User: An arginine projects from a loop of my target, right beside a tyrosine. The protein is a DUF4258 domain-containing protein from unclassified Candidatus Saccharibacteria, possibly just one domain of it, and my binder is an antibody Fv.

Target sequence: MKIVFSDHAAAQLKNRPRIKREMVLAAINAPDAATASYRNRTLYRKQFDGETLEVVTTTEDDKIIVVTEYFLEQT

Starting Fv: VH: EVQLVQSGAEVKKPGESLRISCKGSGYTSPIYIIEWVRQMPGKGLEWMGDIDNDNGEINYSPSFQGHVTISADKSISTAYLQWSSLKASDTAMYYCARFPIPSSYDKHYWGQGTLVTVSS VL: DIVMTQTPLSLPVTPGEPASISCKSSQSLLNSNVNVSGLTWYLQKPGQSPQLLIYWASNRYSGVPDRFSGSGSGTDFTLKISRVEAEDVGVYYCQNRLSDPGTFGQGTKLEIK

Predicted structure:
Amino acid sequence: MKIVFSDHAAAQLKNRPRIKREMVLAAINAPDAATASYRNRTLYRKQFDGETLEVVTTTEDDKIIVVTEYFLEQT
Amino acid sequence: EVQLVQSGAEVKKPGESLRISCKGSGYTSPIYIIEWVRQMPGKGLEWMGDIDNDNGEINYSPSFQGHVTISADKSISTAYLQWSSLKASDTAMYYCARFPIPSSYDKHYWGQGTLVTVSS
Amino acid sequence: DIVMTQTPLSLPVTPGEPASISCKSSQSLLNSNVNVSGLTWYLQKPGQSPQLLIYWASNRYSGVPDRFSGSGSGTDFTLKISRVEAEDVGVYYCQNRLSDPGTFGQGTKLEIK
Repeated sequence: MKIVFSDHAAAQLKNRPRIKREMVLAAINAPDAATASYRNRTLYRKQFDGETLEVVTTTEDDKIIVVTEYFLEQT
Repeated sequence: EVQLVQSGAEVKKPGESLRISCKGSGYTSPIYIIEWVRQMPGKGLEWMGDIDNDNGEINYSPSFQGHVTISADKSISTAYLQWSSLKASDTAMYYCARFPIPSSYDKHYWGQGTLVTVSS
Repeated sequence: DIVMTQTPLSLPVTPGEPASISCKSSQSLLNSNVNVSGLTWYLQKPGQSPQLLIYWASNRYSGVPDRFSGSGSGTDFTLKISRVEAEDVGVYYCQNRLSDPGTFGQGTKLEIK
């Protein structure tokens, strides 16, 4: 499936230099965990150096739209 | 712990404006959706709409489209429900709620409710 | 629009007996990416805010007794109480949590007879 970044998600990559495009793609293609969310979203999680990246996606037609991405706050 | 605290009860007259609030605290997830739910006296729960706190996207129930305005101020973790002109039929309990995005991480929370009474 | 239909709307139960509530959606609530259904159950006790019982059709929320269980997928869902207790009295709601609109069912009033 083709992966496309929303304008919001692309802008956030520029504001969040710790998150690389390659990490987002890796989280979607080879997640450590995936779960459903509200608004027909799917959340993909992947560990990077002890931190969890969460990628929020939705599916339209035959493509995955990246809605946003962020590291989870450690607890 | 996560809490949703709503503004206090309101007694209003038809035609008046009103904005009620839902302030959250203790969130561990930076992304959440706040929804508003109406419950008229003796009736069931009605989904009014919701707002994504991150990208600002709002969705309304067709029954409430054009009748209310949902908004948020991310800087103070507060969502709002607003009427420009109240009707007697707006008399109800109004809840805000936050629903878990990931089942293992987030907590599901309802506010305590805001009673709005509209009468002449 | 998604319609959520609960049956029964009124459920008188003898204490200690099982109870079962049906919720049917007019559209599938399945997230096919992770194969789970976005159906949530609540209990609203008199004078209180609704409280979460079951999320994603079958997961009990923290602190919910194990006599409550949820099942179903797609469009047909069931909430079961294996042995009803007096504290279970109230109105039970299902809600679409897959997508907007997050429509509620009509509610099922559970009463002790």

How do they meet?

Advisor: The structures and every effect on binding come from computational prediction, with nothing measured. Numbering runs sequentially along each chain; I mark antibody residues VH or VL and leave target residues unprefixed.

Your arginine, R39, forms salt bridges with VH D50, VH E57 and VL D100, while its neighbour Y38 lies between the two chains. The VL loops cover A34 through S37 and T42, and the VH loops reach H8, R41, T68 and Y70.

User: Is VH I31R/VL L98D an improvement over the starting sequence?

Advisor: No, it's a predicted step backward. Originally, VH I31 rests against T68 and Y70, and the VL L98 backbone hydrogen-bonds to R39 and N40. With both hydrophobic side chains replaced by charged ones, no reliable bound structure emerges, so I can't say which change is responsible.

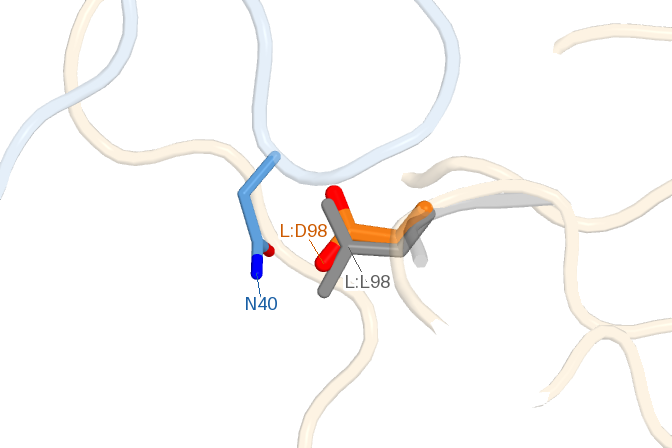
VL L98D near N40, with the old side chain in gray, the new one in orange and the target's residues in blue. Only one of the repeated predictions is pictured each time, with dashes for its possible hydrogen bonds; the discussion ignores those that don't recur across predictions.

User: Does binding get worse or better with VH D50T/S103A?

Advisor: Worse, by prediction. VH D50 hydrogen-bonds to Y38 and R39 and pairs with the arginine's charge; threonine merely leans on Y38. The backbone bond from VH E57 to R39 also goes. VH 103 only grazes the target either way, so the lost carboxylate is the likelier cause.

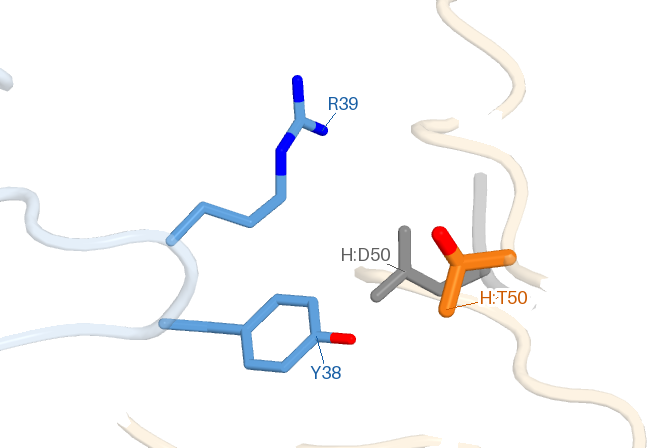
VH D50T beside Y38 and R39.

User: Does VH D54Y improve binding?

Advisor: No, it's predicted to make binding worse. The aspartate hydrogen-bonds to H8, on a target helix. Tyrosine lies against T68 instead, and neighbouring VH N55 loses touch with H8 too. A small hydrogen-bond acceptor seems to suit this spot better than a bulky ring.

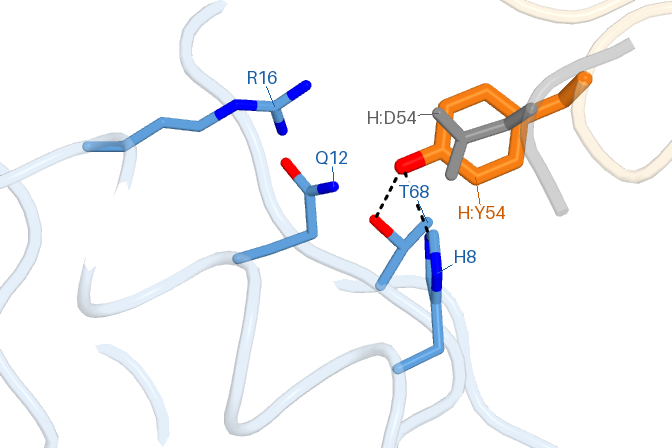
VH D54Y with H8, Q12, R16 and T68.

User: With VH E57G, is binding tightened or loosened?

Advisor: Loosened, by the look of the prediction. Glycine keeps the backbone hydrogen bond to R39 but cannot form the glutamate's salt bridge. That suggests the acidic side chain matters, though glycine may also make the loop floppier.

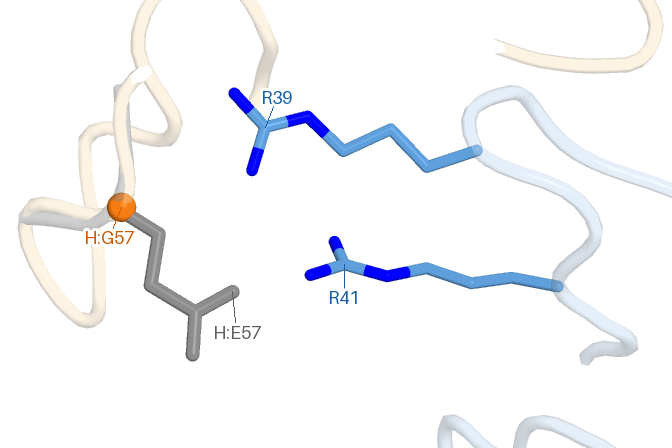
VH E57G near R39 and R41.

User: Does VH P30L/D50P impair binding?

Advisor: Yes, predicted binding is impaired. VH P30 sits against Y70 and VH D50 engages Y38 and R39, but neither replacement keeps a stable contact. VH I33 and VH E57 also lose contacts with R39. Proline removes a charge and constrains the backbone, although either change could contribute.

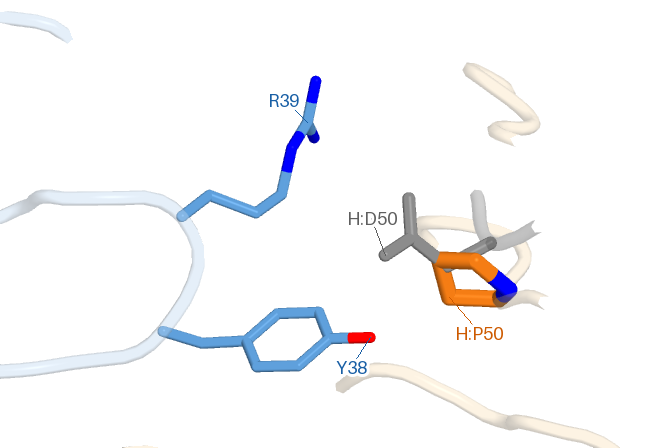
VH D50P beside Y38 and R39.

User: I'm planning to introduce VH S104D/VL N31M. What happens to binding?

Advisor: Binding is expected to decrease. VH S104 has no lasting target contact, whereas VL N31 touches A36 and hydrogen-bonds to T42 and the R41 backbone. Methionine can't reproduce those bonds, but this design yields no dependable complex, leaving the cause open.

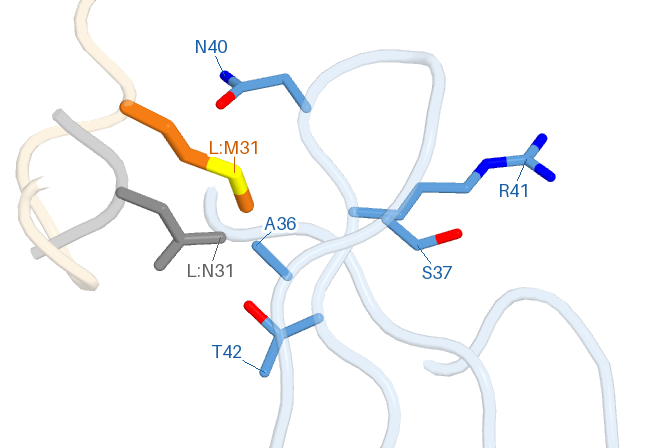
VL N31M with A36, S37, N40, R41 and T42.

User: Is VH T28Q/S103D an improvement over the parent sequence, still the original Fv?

Advisor: No, it's predicted to be on par. VH 28 makes no steady contact as threonine or glutamine. VH 103 goes from brushing T35 to brushing R45, without a salt bridge forming. The parent sequence stays.

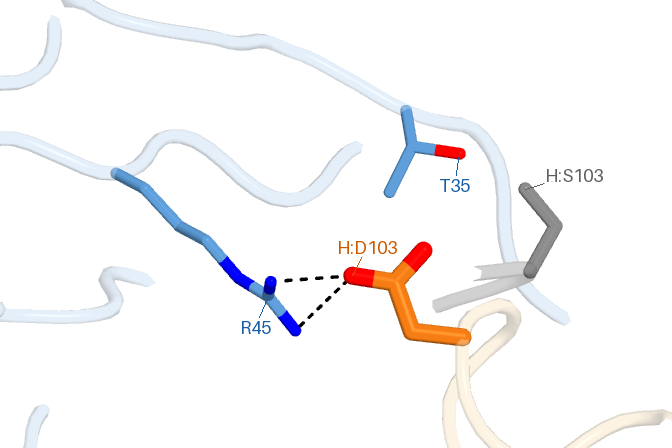
VH S103D near T35 and R45.

User: Can you tell me whether binding gets worse or better with VH F99L?

Advisor: Better, according to the prediction. The phenylalanine in CDR-H3 has no consistent target contact, while leucine nestles against Y38. A smaller, branched hydrophobic side chain probably fits beside that ring more easily. This design becomes the parent sequence.

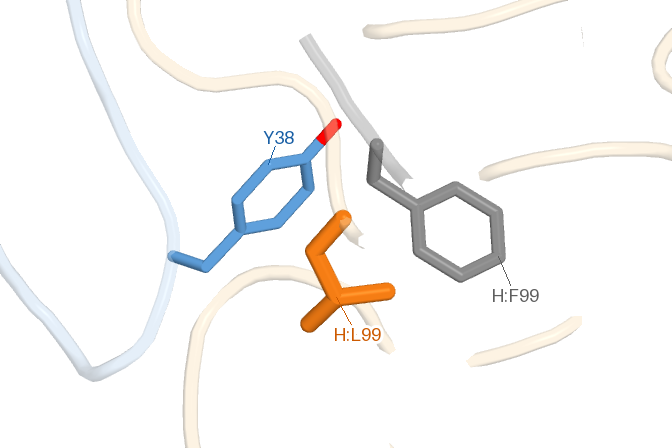
VH F99L beside Y38.

User: Does VH I31L/VL R97K improve binding?

Advisor: Yes, in the model. VH L31 keeps isoleucine's contact with Y70 but gives up T68, and VL K97 lies against Y38 as arginine does. Elsewhere, VH I101 gains a backbone hydrogen bond to S37. These conservative changes may let CDR-H3 settle closer, though neither can be credited alone. Both join the parent sequence.

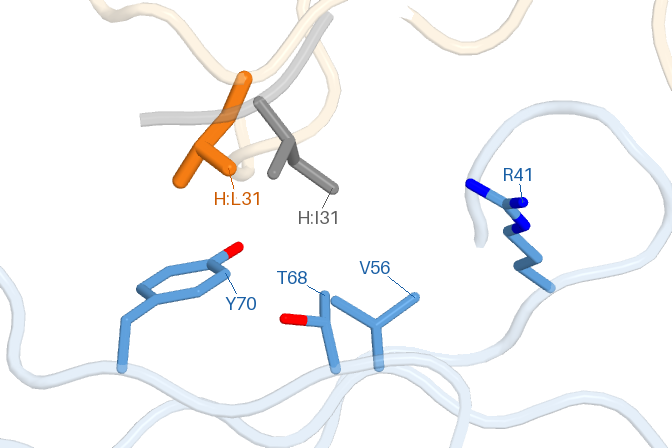
VH I31L with R41, V56, T68 and Y70.

User: Would VH Y105F/VL L98M tighten or loosen binding?

Advisor: The prediction has it loosened considerably. In the parent sequence, VH Y105 hydrogen-bonds to the A36 backbone; phenylalanine lacks the hydroxyl and loses contact. VL M98 touches N40 and keeps the backbone bond there, but drops the one to R39. The missing hydroxyl is a plausible cause, though not an isolated one.

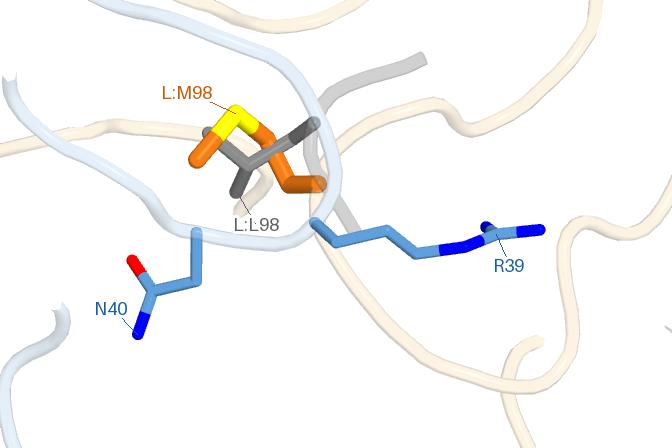
VL L98M near R39 and N40.

User: Does VL V34P impair binding?

Advisor: Yes, modelled binding is badly impaired. This CDR-L1 valine lies across A34, T35 and A36 on a target strand. With proline, no trustworthy bound arrangement appears. Its rigid ring may distort the loop and spoil the fit against those small side chains.

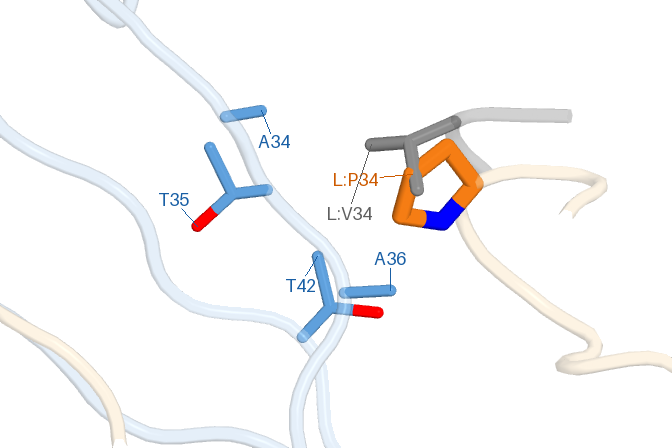
VL V34P with A34, T35, A36 and T42.

User: Suppose I introduce VH D50A/I51H. What happens?

Advisor: Predicted binding decreases sharply. VH D50 loses its salt bridge and hydrogen bond to R39, and VH 51 loses its light touch on that residue. VH I33 and VH E57 give up R39 contacts too. VH D52 picks up a salt bridge to the arginine, apparently without compensating. Aspartate at VH 50 again looks valuable, though it is never replaced alone in these designs.

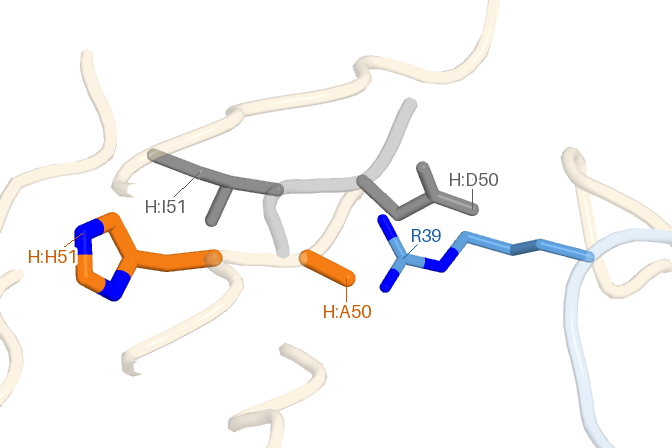
VH D50A/I51H near R39.

User: Is VH H108I/VL N33K an improvement over the parent sequence?

Advisor: Yes, a predicted improvement. VH 108 goes from no steady contact to just grazing Y38. VL K33 stays against T42 but loses asparagine's hydrogen bond to it. These contacts don't really explain the gain, or show which change supplies it. Both are carried forward.

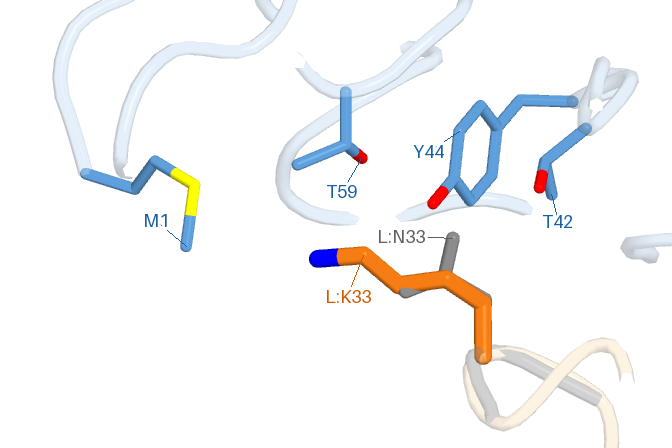
VL N33K with M1, T42, Y44 and T59.

User: Is binding worse or better with VL K97F?

Advisor: Much worse, the model predicts. Phenylalanine still contacts Y38, as lysine does, but VH P102 loses its contact with Y70. Arginine and lysine are both flexible and positively charged, so a rigid, neutral ring may fit poorly here and shift CDR-H3.

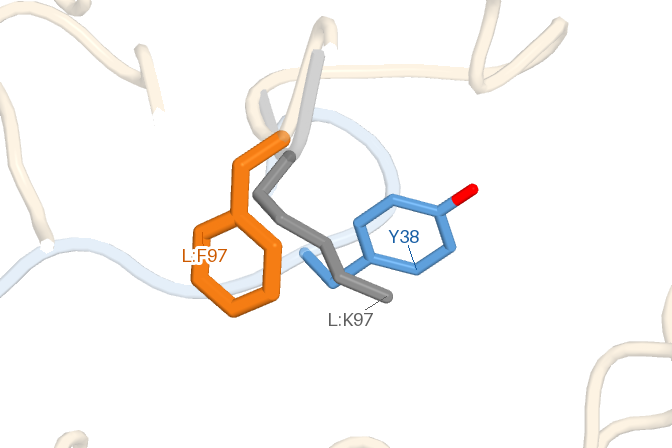
VL K97F beside Y38.

User: Does VH N55H/I58W improve binding?

Advisor: No, it's expected to make binding far worse. VH 55 trades H8 for V67, and VH 58 loses its faint contact with R39. The hydrogen bond from VH D54 to T68 disappears, as do the backbone bonds linking VH D50 and VH E57 with R39. The larger side chains may together displace CDR-H2.

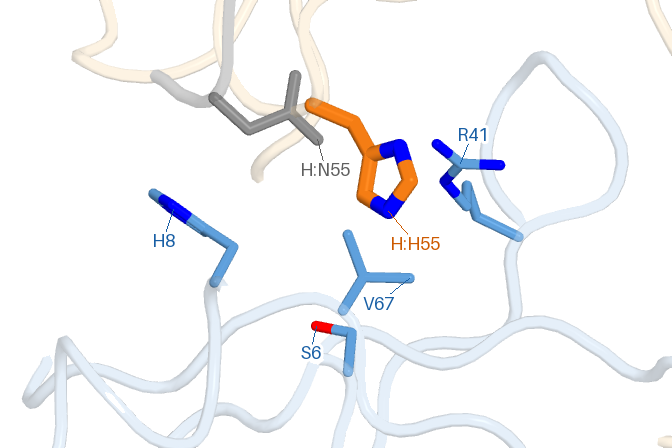
VH N55H with S6, H8, R41 and V67.

User: With VL N31S/L98Q, is binding tightened or loosened?

Advisor: Tightened, going by the prediction. Serine gives up asparagine's hydrogen bonds to R41 and T42 and only skims A36. VL Q98 loses the backbone bond to R39, keeps the one to N40 and adds a side-chain hydrogen bond to N40. VH P100 also comes against Y38. Glutamine's amide may outweigh the losses, but its effect isn't separable from the serine's. Both enter the parent sequence.

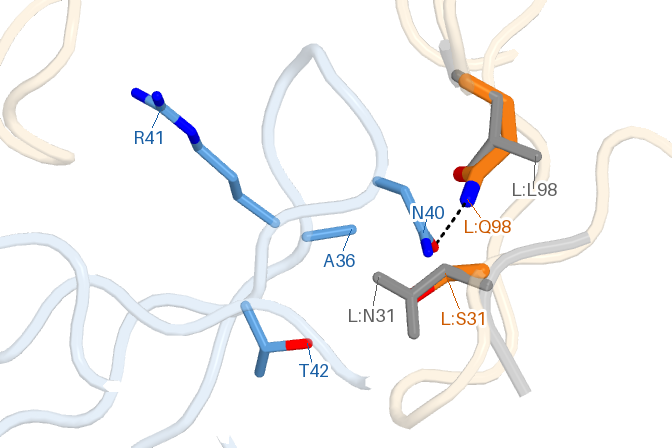
VL N31S/L98Q with A36, N40, R41 and T42.

User: Does VH S103R/VL S99L impair binding?

Advisor: Yes, severely, in the prediction. In this parent sequence, VH S103 hydrogen-bonds to R45 and E54. Arginine loses those bonds and rests on T35, perhaps too long and too positive to sit beside R45. VL 99 stops brushing R39 and N40, and the bonds from VH Y105 to E73 and VH E57 to R39 vanish. New VL contacts with R39 and N40 don't seem to offset this.

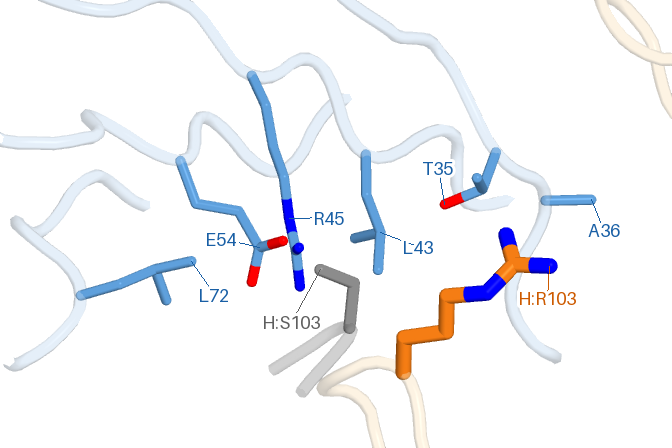
VH S103R with T35, A36, L43, R45, E54 and L72.

User: If I introduce VH D54I, what happens to binding?

Advisor: Computed binding decreases steeply. The aspartate here hydrogen-bonds to both H8 and T68; isoleucine touches H8 but can bond to neither. Contacts with R39, R45 and Y70 also rearrange. Together with the tyrosine result, this points to a need for a small, polar acceptor.

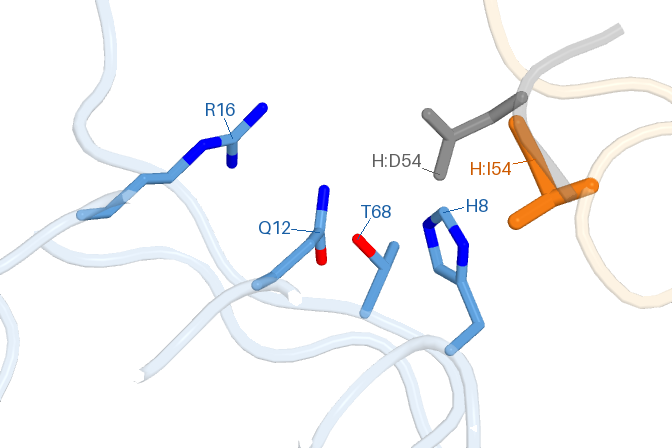
VH D54I with H8, Q12, R16 and T68.

User: Which design comes out best overall, and what does this target want?

Advisor: The best carries VH I31L/F99L/H108I and VL N31S/N33K/R97K/L98Q. It is predicted to bind far better than the starting Fv, with a confidently modelled interface.

Final Fv: VH: EVQLVQSGAEVKKPGESLRISCKGSGYTSPLYIIEWVRQMPGKGLEWMGDIDNDNGEINYSPSFQGHVTISADKSISTAYLQWSSLKASDTAMYYCARLPIPSSYDKIYWGQGTLVTVSS VL: DIVMTQTPLSLPVTPGEPASISCKSSQSLLSSKVNVSGLTWYLQKPGQSPQLLIYWASNRYSGVPDRFSGSGSGTDFTLKISRVEAEDVGVYYCQNKQSDPGTFGQGTKLEIK

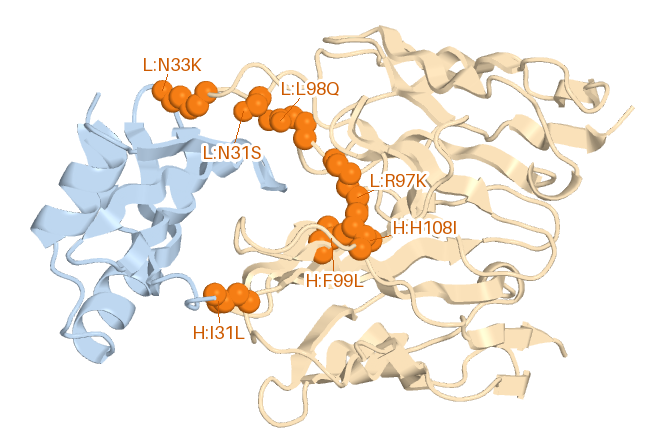
The whole final complex, with the target in pale blue, the binder in pale orange and side chains that differ from the start as orange spheres.

The predictions favor acidic partners for the target's arginines: VH D50 and VL D100 for R39, and VH D52 for R41. Glutamate is worth keeping at VH 57 too, although the final model shows only its backbone bond to R39. Around Y38, they favor nonaromatic side chains, with leucine at VH 99, proline at VH 100 and a flexible lysine at VL 97.

Polar patches appear to want polar partners: VH D54 for H8 and T68, VH S103 for R45 and E54, VH Y105 for E73, and VL Q98 for N40. Hydrophobic contacts complete the interface, with VH L31 and VH P102 on Y70, VL V34 across A34 through A36, and VL W56 on A36 and S37.

The clearest predicted penalties come from glycine at VH 57, tyrosine or isoleucine at VH 54, proline at VL 34 and phenylalanine at VL 97. Evidence from paired changes also argues against removing the VH D50 charge or the VH Y105 hydroxyl, enlarging VH 55 and VH 58, or putting arginine at VH 103.